Side-chain changes in a minibinder designed against a DUF4325 domain-containing protein

The target was a DUF4325 domain-containing protein from Micromonosporaceae.

Target sequence: MDSVKPETNMSAEVDFRLRAYRRKFLATRVSARPIREDLESQVREHGPDATVTIDLNGIEAMTISFADELIGRFYNSLAAGHIPAEVVQIVGVNEETRETIHLCLERLDLIAVIIDDGRPILLGRSDPLEETFEKALALGEFSANDLAHALSITAQNANNRLKRLVGAAAIRRRRVSLANRGGKEFTYTAVGARR

Starting binder sequence: MEEKEEKKKTFEDYIKLLKIVFEDIIEDIQKYGGPPEYFRRVFKAFFEFFLEDLIEKADPSTSEVEEFKKAFEEGYEELEEVIKKRKR

This is the structural model for those sequences.
Amino acid sequence: MDSVKPETNMSAEVDFRLRAYRRKFLATRVSARPIREDLESQVREHGPDATVTIDLNGIEAMTISFADELIGRFYNSLAAGHIPAEVVQIVGVNEETRETIHLCLERLDLIAVIIDDGRPILLGRSDPLEETFEKALALGEFSANDLAHALSITAQNANNRLKRLVGAAAIRRRRVSLANRGGKEFTYTAVGARR
Amino acid sequence: MEEKEEKKKTFEDYIKLLKIVFEDIIEDIQKYGGPPEYFRRVFKAFFEFFLEDLIEKADPSTSEVEEFKKAFEEGYEELEEVIKKRKR
């Protein structure tokens, strides 16, 4: 008999819909704090390798203080290794919420992936990593050496860039089987890559 | 489990919320900076939403609507002063 665990079959997915709080206009750090705590709780229930979608469909605007508490603190904790998520993506942004999140993340020296019309885009302090992320999307599944060659950079430089993108859950890292000598190898896949 | 009924907001609830949100936005300029046009749009968007919601759900008197609009005008003047200071 094929033993299939229902939750494992779908990978640990968290669909966090902000509209579930029944508000279109979101303001203040105080109101954001319990929402962030709920998000973190749901991720921890589905970890360690959760795929998290933060869904902003139906949200018309938010203040930067709200975004800082909900998004900024979440991504800061993610980069510090305190959130058991492998992939995090933000969907359903509009022009206003996109700009708010960008301003928030830029100040914090953080990056995040959004999916806008099916396209994965980096927000925040993303300038030095945009070309890297575009290459990663084009490569699909790749090694650090594949990325270094595609960008004509050193393997060390490629690893440094990948560390930042993995810390933002914008690129997923998986250990490769040790069937041969190779031993300690990693493969990478960017959030939103086809395949 | 019984469906939870939310308390109906009064005019006083709306005026308090408006002022809290305006303070939040004005503090955002001081803490985060950013394009002045962004803050102007956000300020107006929150006001327009709260005004529509107030009218729809709280059935305010004419004088209450005028008081609400006056609170916006005062907040917007403060926003413009904060923006002006940052240009100097």

All structures and effects on binding came from a model's predictions, and none was measured.

1. The change R41Y, in binder helix 2, was strongly disfavored by the calculation. R41 had formed salt bridges with the target's E96 and E99, whereas the tyrosine variant could not be placed on the target with confidence. A neutral aromatic ring cannot balance these carboxylates, so the loss of charge pairing was a likely cause. The starting sequence remained the working design.

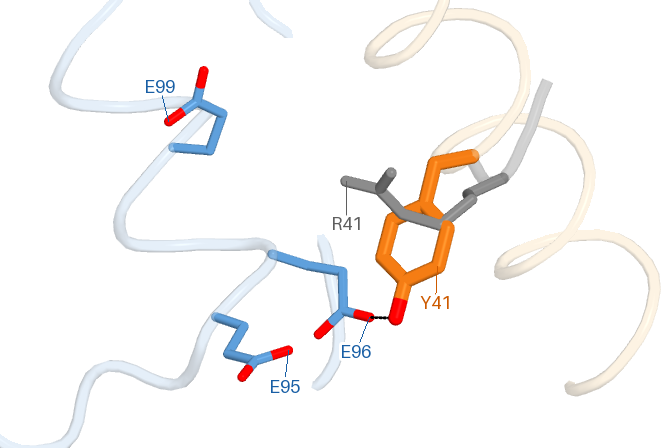
R41Y is shown near target E95, E96 and E99, with the old side chain in gray, the new one in orange and target residues in blue. Only one of the repeated predictions is pictured each time, with dashes for its possible hydrogen bonds; the description keeps to bonds found in a majority of the models.

2. With F49W, also in helix 2, the ranking was essentially unchanged. Tryptophan lay against the target's loop residue F25, as phenylalanine had. Elsewhere, binder V21 lost contact with target A27, binder D28 lost a hydrogen bond to target S65, and binder Y32 no longer rested against target D68. The larger ring offered no apparent net advantage and was not retained.

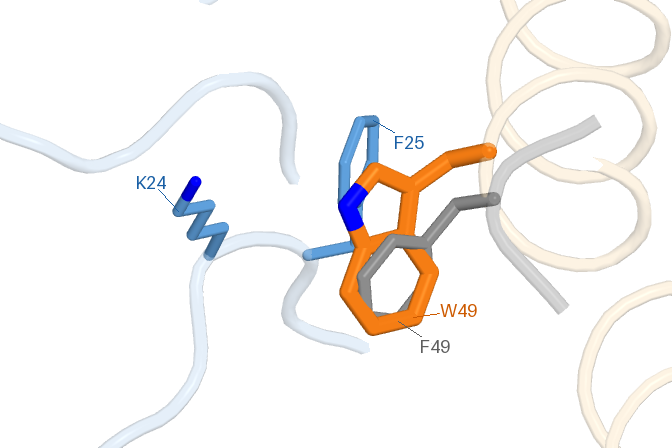
F49W is shown with target K24 and F25.

3. The F49H variant ranked better and became the working design. Histidine kept the contact with target F25 and added no new partner, so the contacts did not explain the gain. One possibility is that a smaller, more polar ring suited this site while still offering a flat face to the phenylalanine.

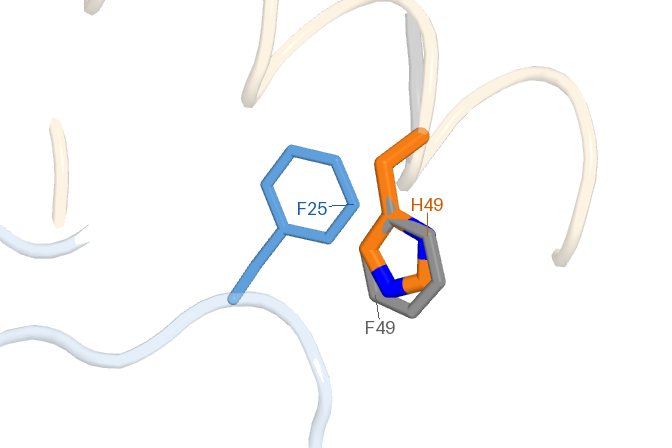
F49H is shown beside target F25.

4. H49Q made the binder less likely to bind, by the model, and H49 was kept. Glutamine still touched target F25, but with a flexible amide in place of a ring. Since phenylalanine, tryptophan and histidine all fared better, the position appeared to prefer an aromatic side chain, and polarity alone could not account for the advantage of histidine.

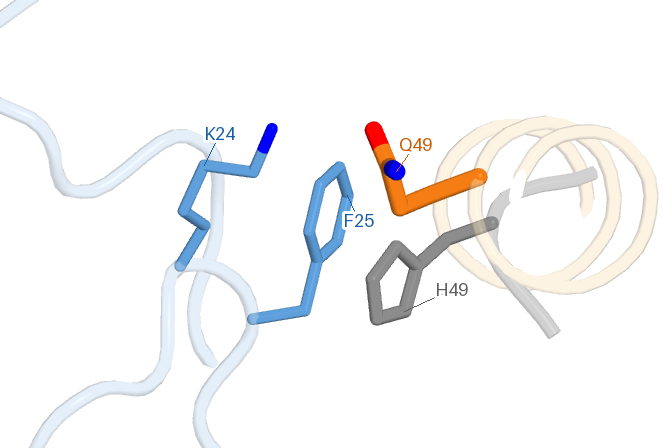
H49Q is shown with target K24 and F25.

5. Introducing F46L in helix 2 gave a variant that ranked far worse. F46 had nestled among two stretches of target loop, touching F25, L26 and A27 in one and A61, M62 and T63 in the other. Leucine reached only F25. It is hydrophobic too, but probably lacked the length and broad surface needed to span both stretches. F46 was retained.

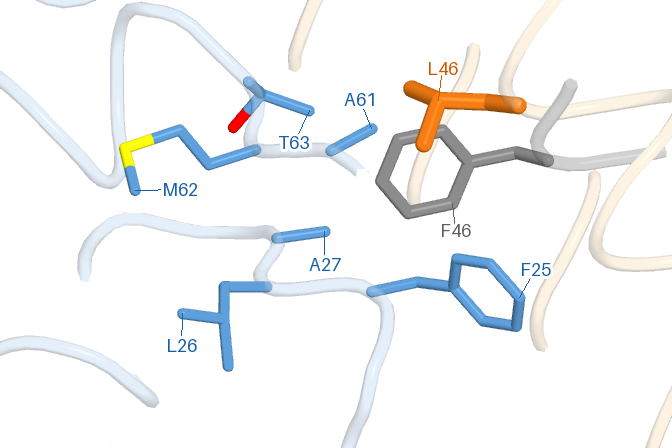
F46L is shown among target F25, L26, A27, A61, M62 and T63.

6. The calculation disfavored Y38W, another change in helix 2. Both rings lay against the target's helical residues I64, E99, T100 and L103, but only tyrosine formed a hydrogen bond to T100. Binder R41 also lost its salt bridge to target E99, while binder D28 gained contact with target S65. The bulkier indole thus seemed to preserve the packing at the expense of nearby polar interactions, and it was rejected.

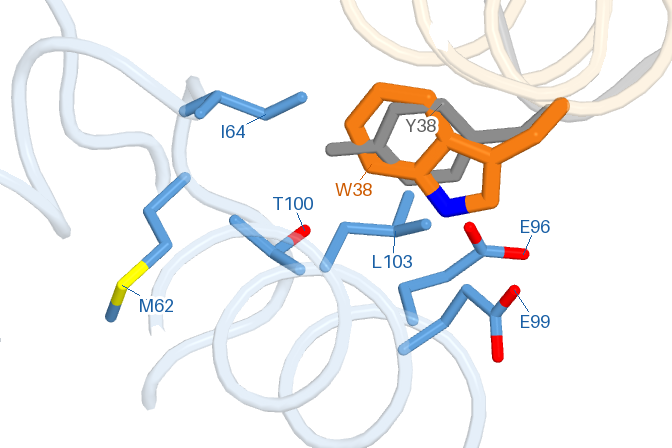
Y38W is shown with target M62, I64, E96, E99, T100 and L103.

7. D28L, in binder helix 1, ranked far below the working design and was discarded. The aspartate had touched target I64 and formed hydrogen bonds with both the backbone and the side chain of target S65. With leucine, the model found no reliable binding arrangement. Leucine is similar in shape but has no side-chain hydrogen-bond acceptor, which suggested that this site depended on polar anchoring.

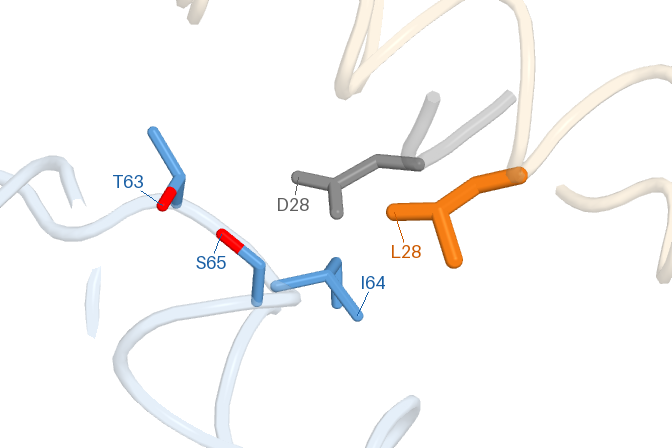
D28L is shown near target T63, I64 and S65.

8. Y38D and F46L were made together, and the resulting variant was much less likely to bind, by the model. No trustworthy complex emerged. Aspartate removed the ring that had covered target I64 and L103 and introduced a negative charge near target E99, while leucine shortened the side chain spanning the target loops. F46L had been very costly alone, so the share due to Y38D could not be determined. Neither change was kept.

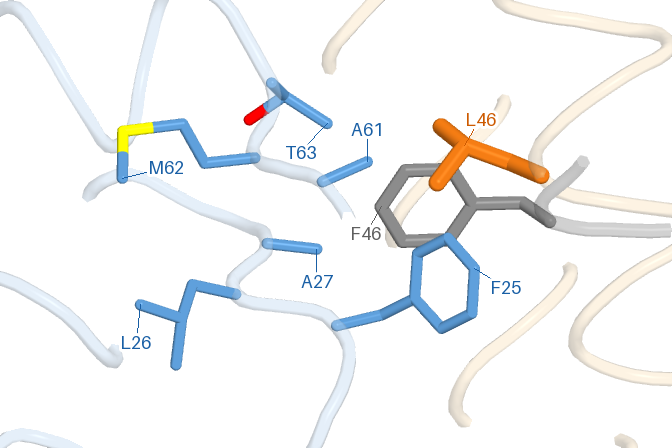
The F46L change of this pair is shown with target F25, L26, A27, A61, M62 and T63.

9. The calculation was largely indifferent to I20S in helix 1. Isoleucine had only grazed target T28, and serine made no persistent contact. Elsewhere, binder D28 gained contact with target S65, binder K31 a backbone hydrogen bond with target R107, and binder Y32 a hydrogen bond with target D68. Position 20 appeared peripheral to the interface, and the working design kept I20.

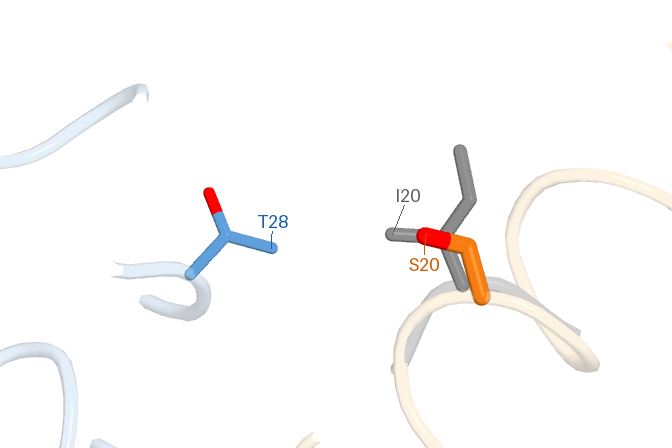
I20S is shown beside target T28.

10. The combination of K31R in helix 1 and V42L in helix 2 was favored by the calculation, and both changes entered the working design. K31 had lacked a stable partner, whereas R31 made a backbone hydrogen bond with target R107, although it also sat near the positive charge of target R29. V42 had brushed target E96, and the longer leucine reached target T63. Binder D28 also gained contact with target S65, and binder Y32 a hydrogen bond to target D68. Neither change was tested alone, so neither could be credited. Similar gains at positions 28, 31 and 32 had accompanied I20S without benefit, leaving the explanation uncertain.

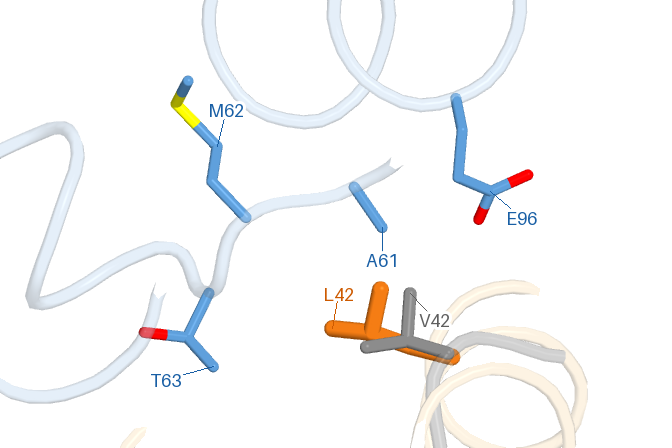
The V42L change of this pair is shown with target A61, M62, T63 and E96.

11. Shortening a helix 1 side chain with I25V yielded a worse ranking. Isoleucine had rested against target T63, which valine, one carbon smaller, scarcely reached. Close nonpolar packing at this spot probably mattered, and I25 stayed in place.

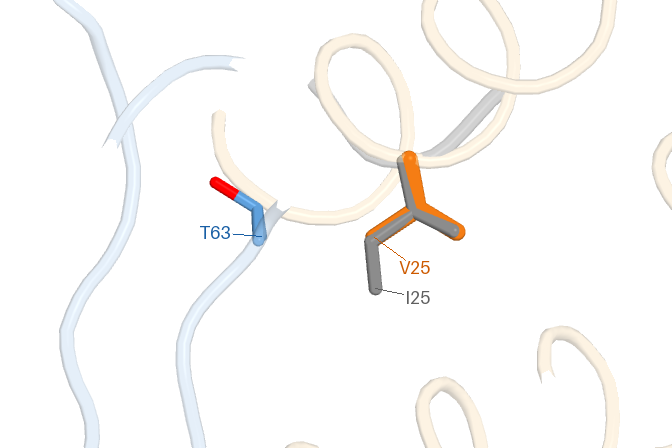
I25V is shown beside target T63.

12. Y32D, in helix 1, was disfavored and was not carried forward. The tyrosine had hydrogen-bonded to target R29 and D68 and lain against target I64, D68 and R107. Aspartate kept only R107 as a partner, now through a salt bridge. That arginine also gained a salt bridge with binder D28 and a backbone hydrogen bond with binder G33. However, D28 lost its hydrogen bonds to the backbone of target I64 and S65, along with its packing against S65. The new charge pairs apparently did not compensate for the missing ring and the disrupted anchor.

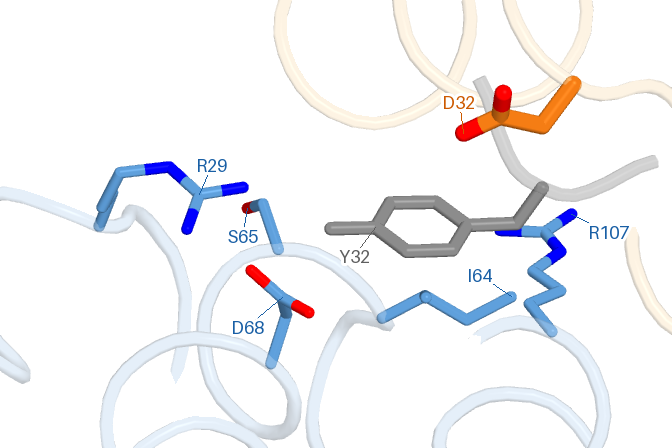
Y32D is shown with target R29, I64, S65, D68 and R107.

13. By the model, A45P in helix 2 made binding far less likely. Alanine had made marginal contact with target F25, whereas proline met target A61 and the binder shifted on the target. Binder H49 and F50 gained contacts with target E60 and F25, respectively. Binder D24 lost its packing against target T63, binder R31 its backbone hydrogen bond with target R107, and binder P35 its contact with target L103. Proline lacks the amide hydrogen that helical bonding requires and may have distorted the helix. A45 was retained.

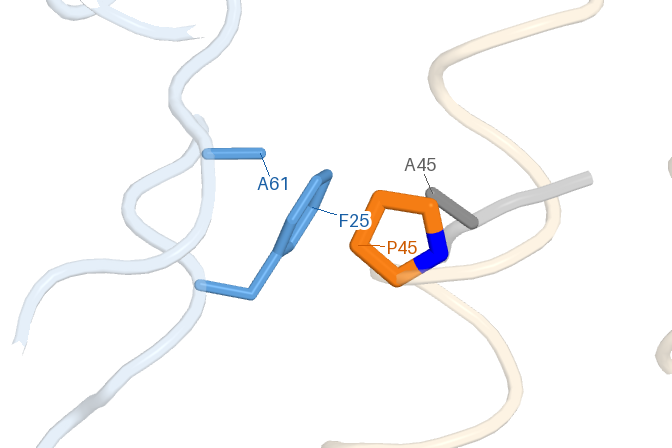
A45P is shown with target F25 and A61.

14. The D28Y variant ranked worse than the working design and was set aside. Tyrosine still touched target I64 and S65, but exchanged the aspartate's hydrogen bonds to their backbone for one to target R107. Binder D24 lost its packing against target T63, and binder R31 lost both its backbone bond with R107 and its proximity to target R29. Together with D28L, this suggested that the site needed a compact acceptor for the target backbone. The hydroxyl's alternative bond may explain why tyrosine was less damaging than leucine.

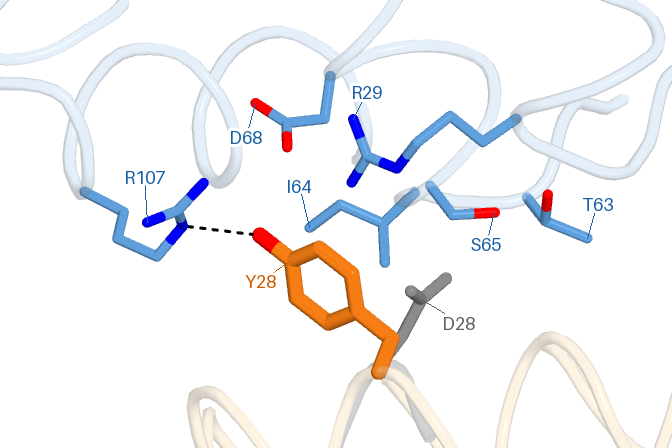
D28Y is shown with target R29, T63, I64, S65, D68 and R107.

15. With D24E in helix 1, the variant ranked better and replaced the working design. Glutamate preserved the hydrogen bonds to target T63 and the backbone of target T28, and added one to the backbone of target R29. It still lay against T28, but its other packing contact moved from T63 to target S65, and the hydrogen bond to S65 was lost. Binder L42 also lost contact with T63. The extra methylene plausibly let the same charge engage more of the target backbone.

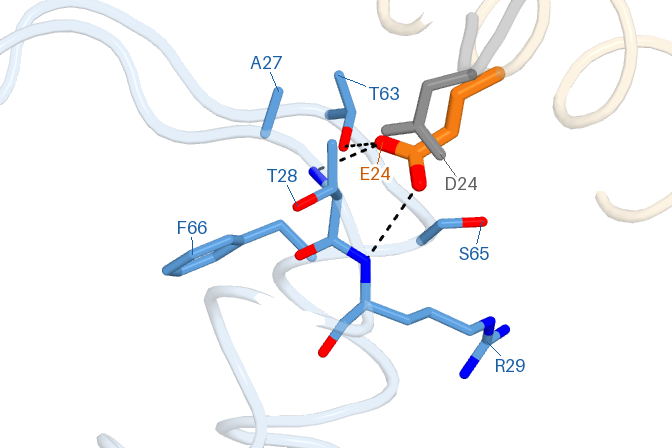
D24E is shown with target A27, T28, R29, T63, S65 and F66.

The best design overall carried D24E, K31R, V42L and F49H. It ranked far better than the starting design, and its interface was predicted with confidence.

Final binder sequence: MEEKEEKKKTFEDYIKLLKIVFEEIIEDIQRYGGPPEYFRRLFKAFFEHFLEDLIEKADPSTSEVEEFKKAFEEGYEELEEVIKKRKR

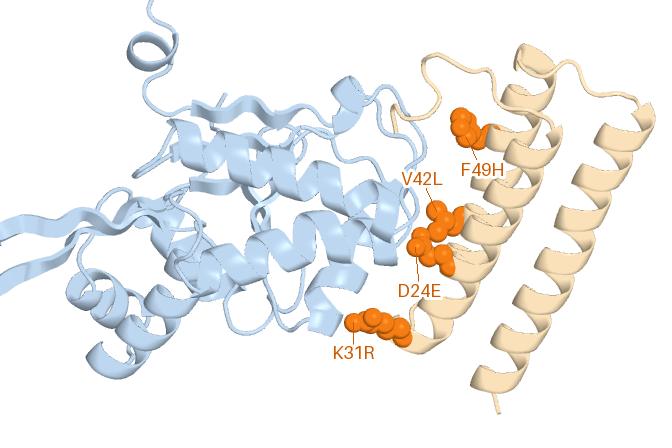
The final complex is shown with the target in pale blue, the binder in pale orange and the side chains that differ from the start as orange spheres.

Against this target, the predictions favored acidic side chains on binder helix 1 that accept hydrogen bonds from the target backbone: glutamate at 24 for target T28 and R29, and aspartate at 28 for target I64 and S65. On the same helix, they favored isoleucine at 25 against target T63 and tyrosine at 32 between target R29, I64, D68 and R107. On helix 2, they favored tyrosine at 38 to cover target I64 and L103 and bond to T100, arginine at 41 for target E96 and E99, phenylalanine at 46 to span the target loops, and histidine at 49 beside target F25. Binder R31 and L42 were supported only as a pair, and binder V21, P35 and F39 made nonpolar contacts but were never varied. The calculations argued against replacing the charges at binder positions 28 and 41, shortening the side chains at 25, 32 and 46, enlarging the ring at 38, removing the ring at 49, or placing proline within helix 2 at 45.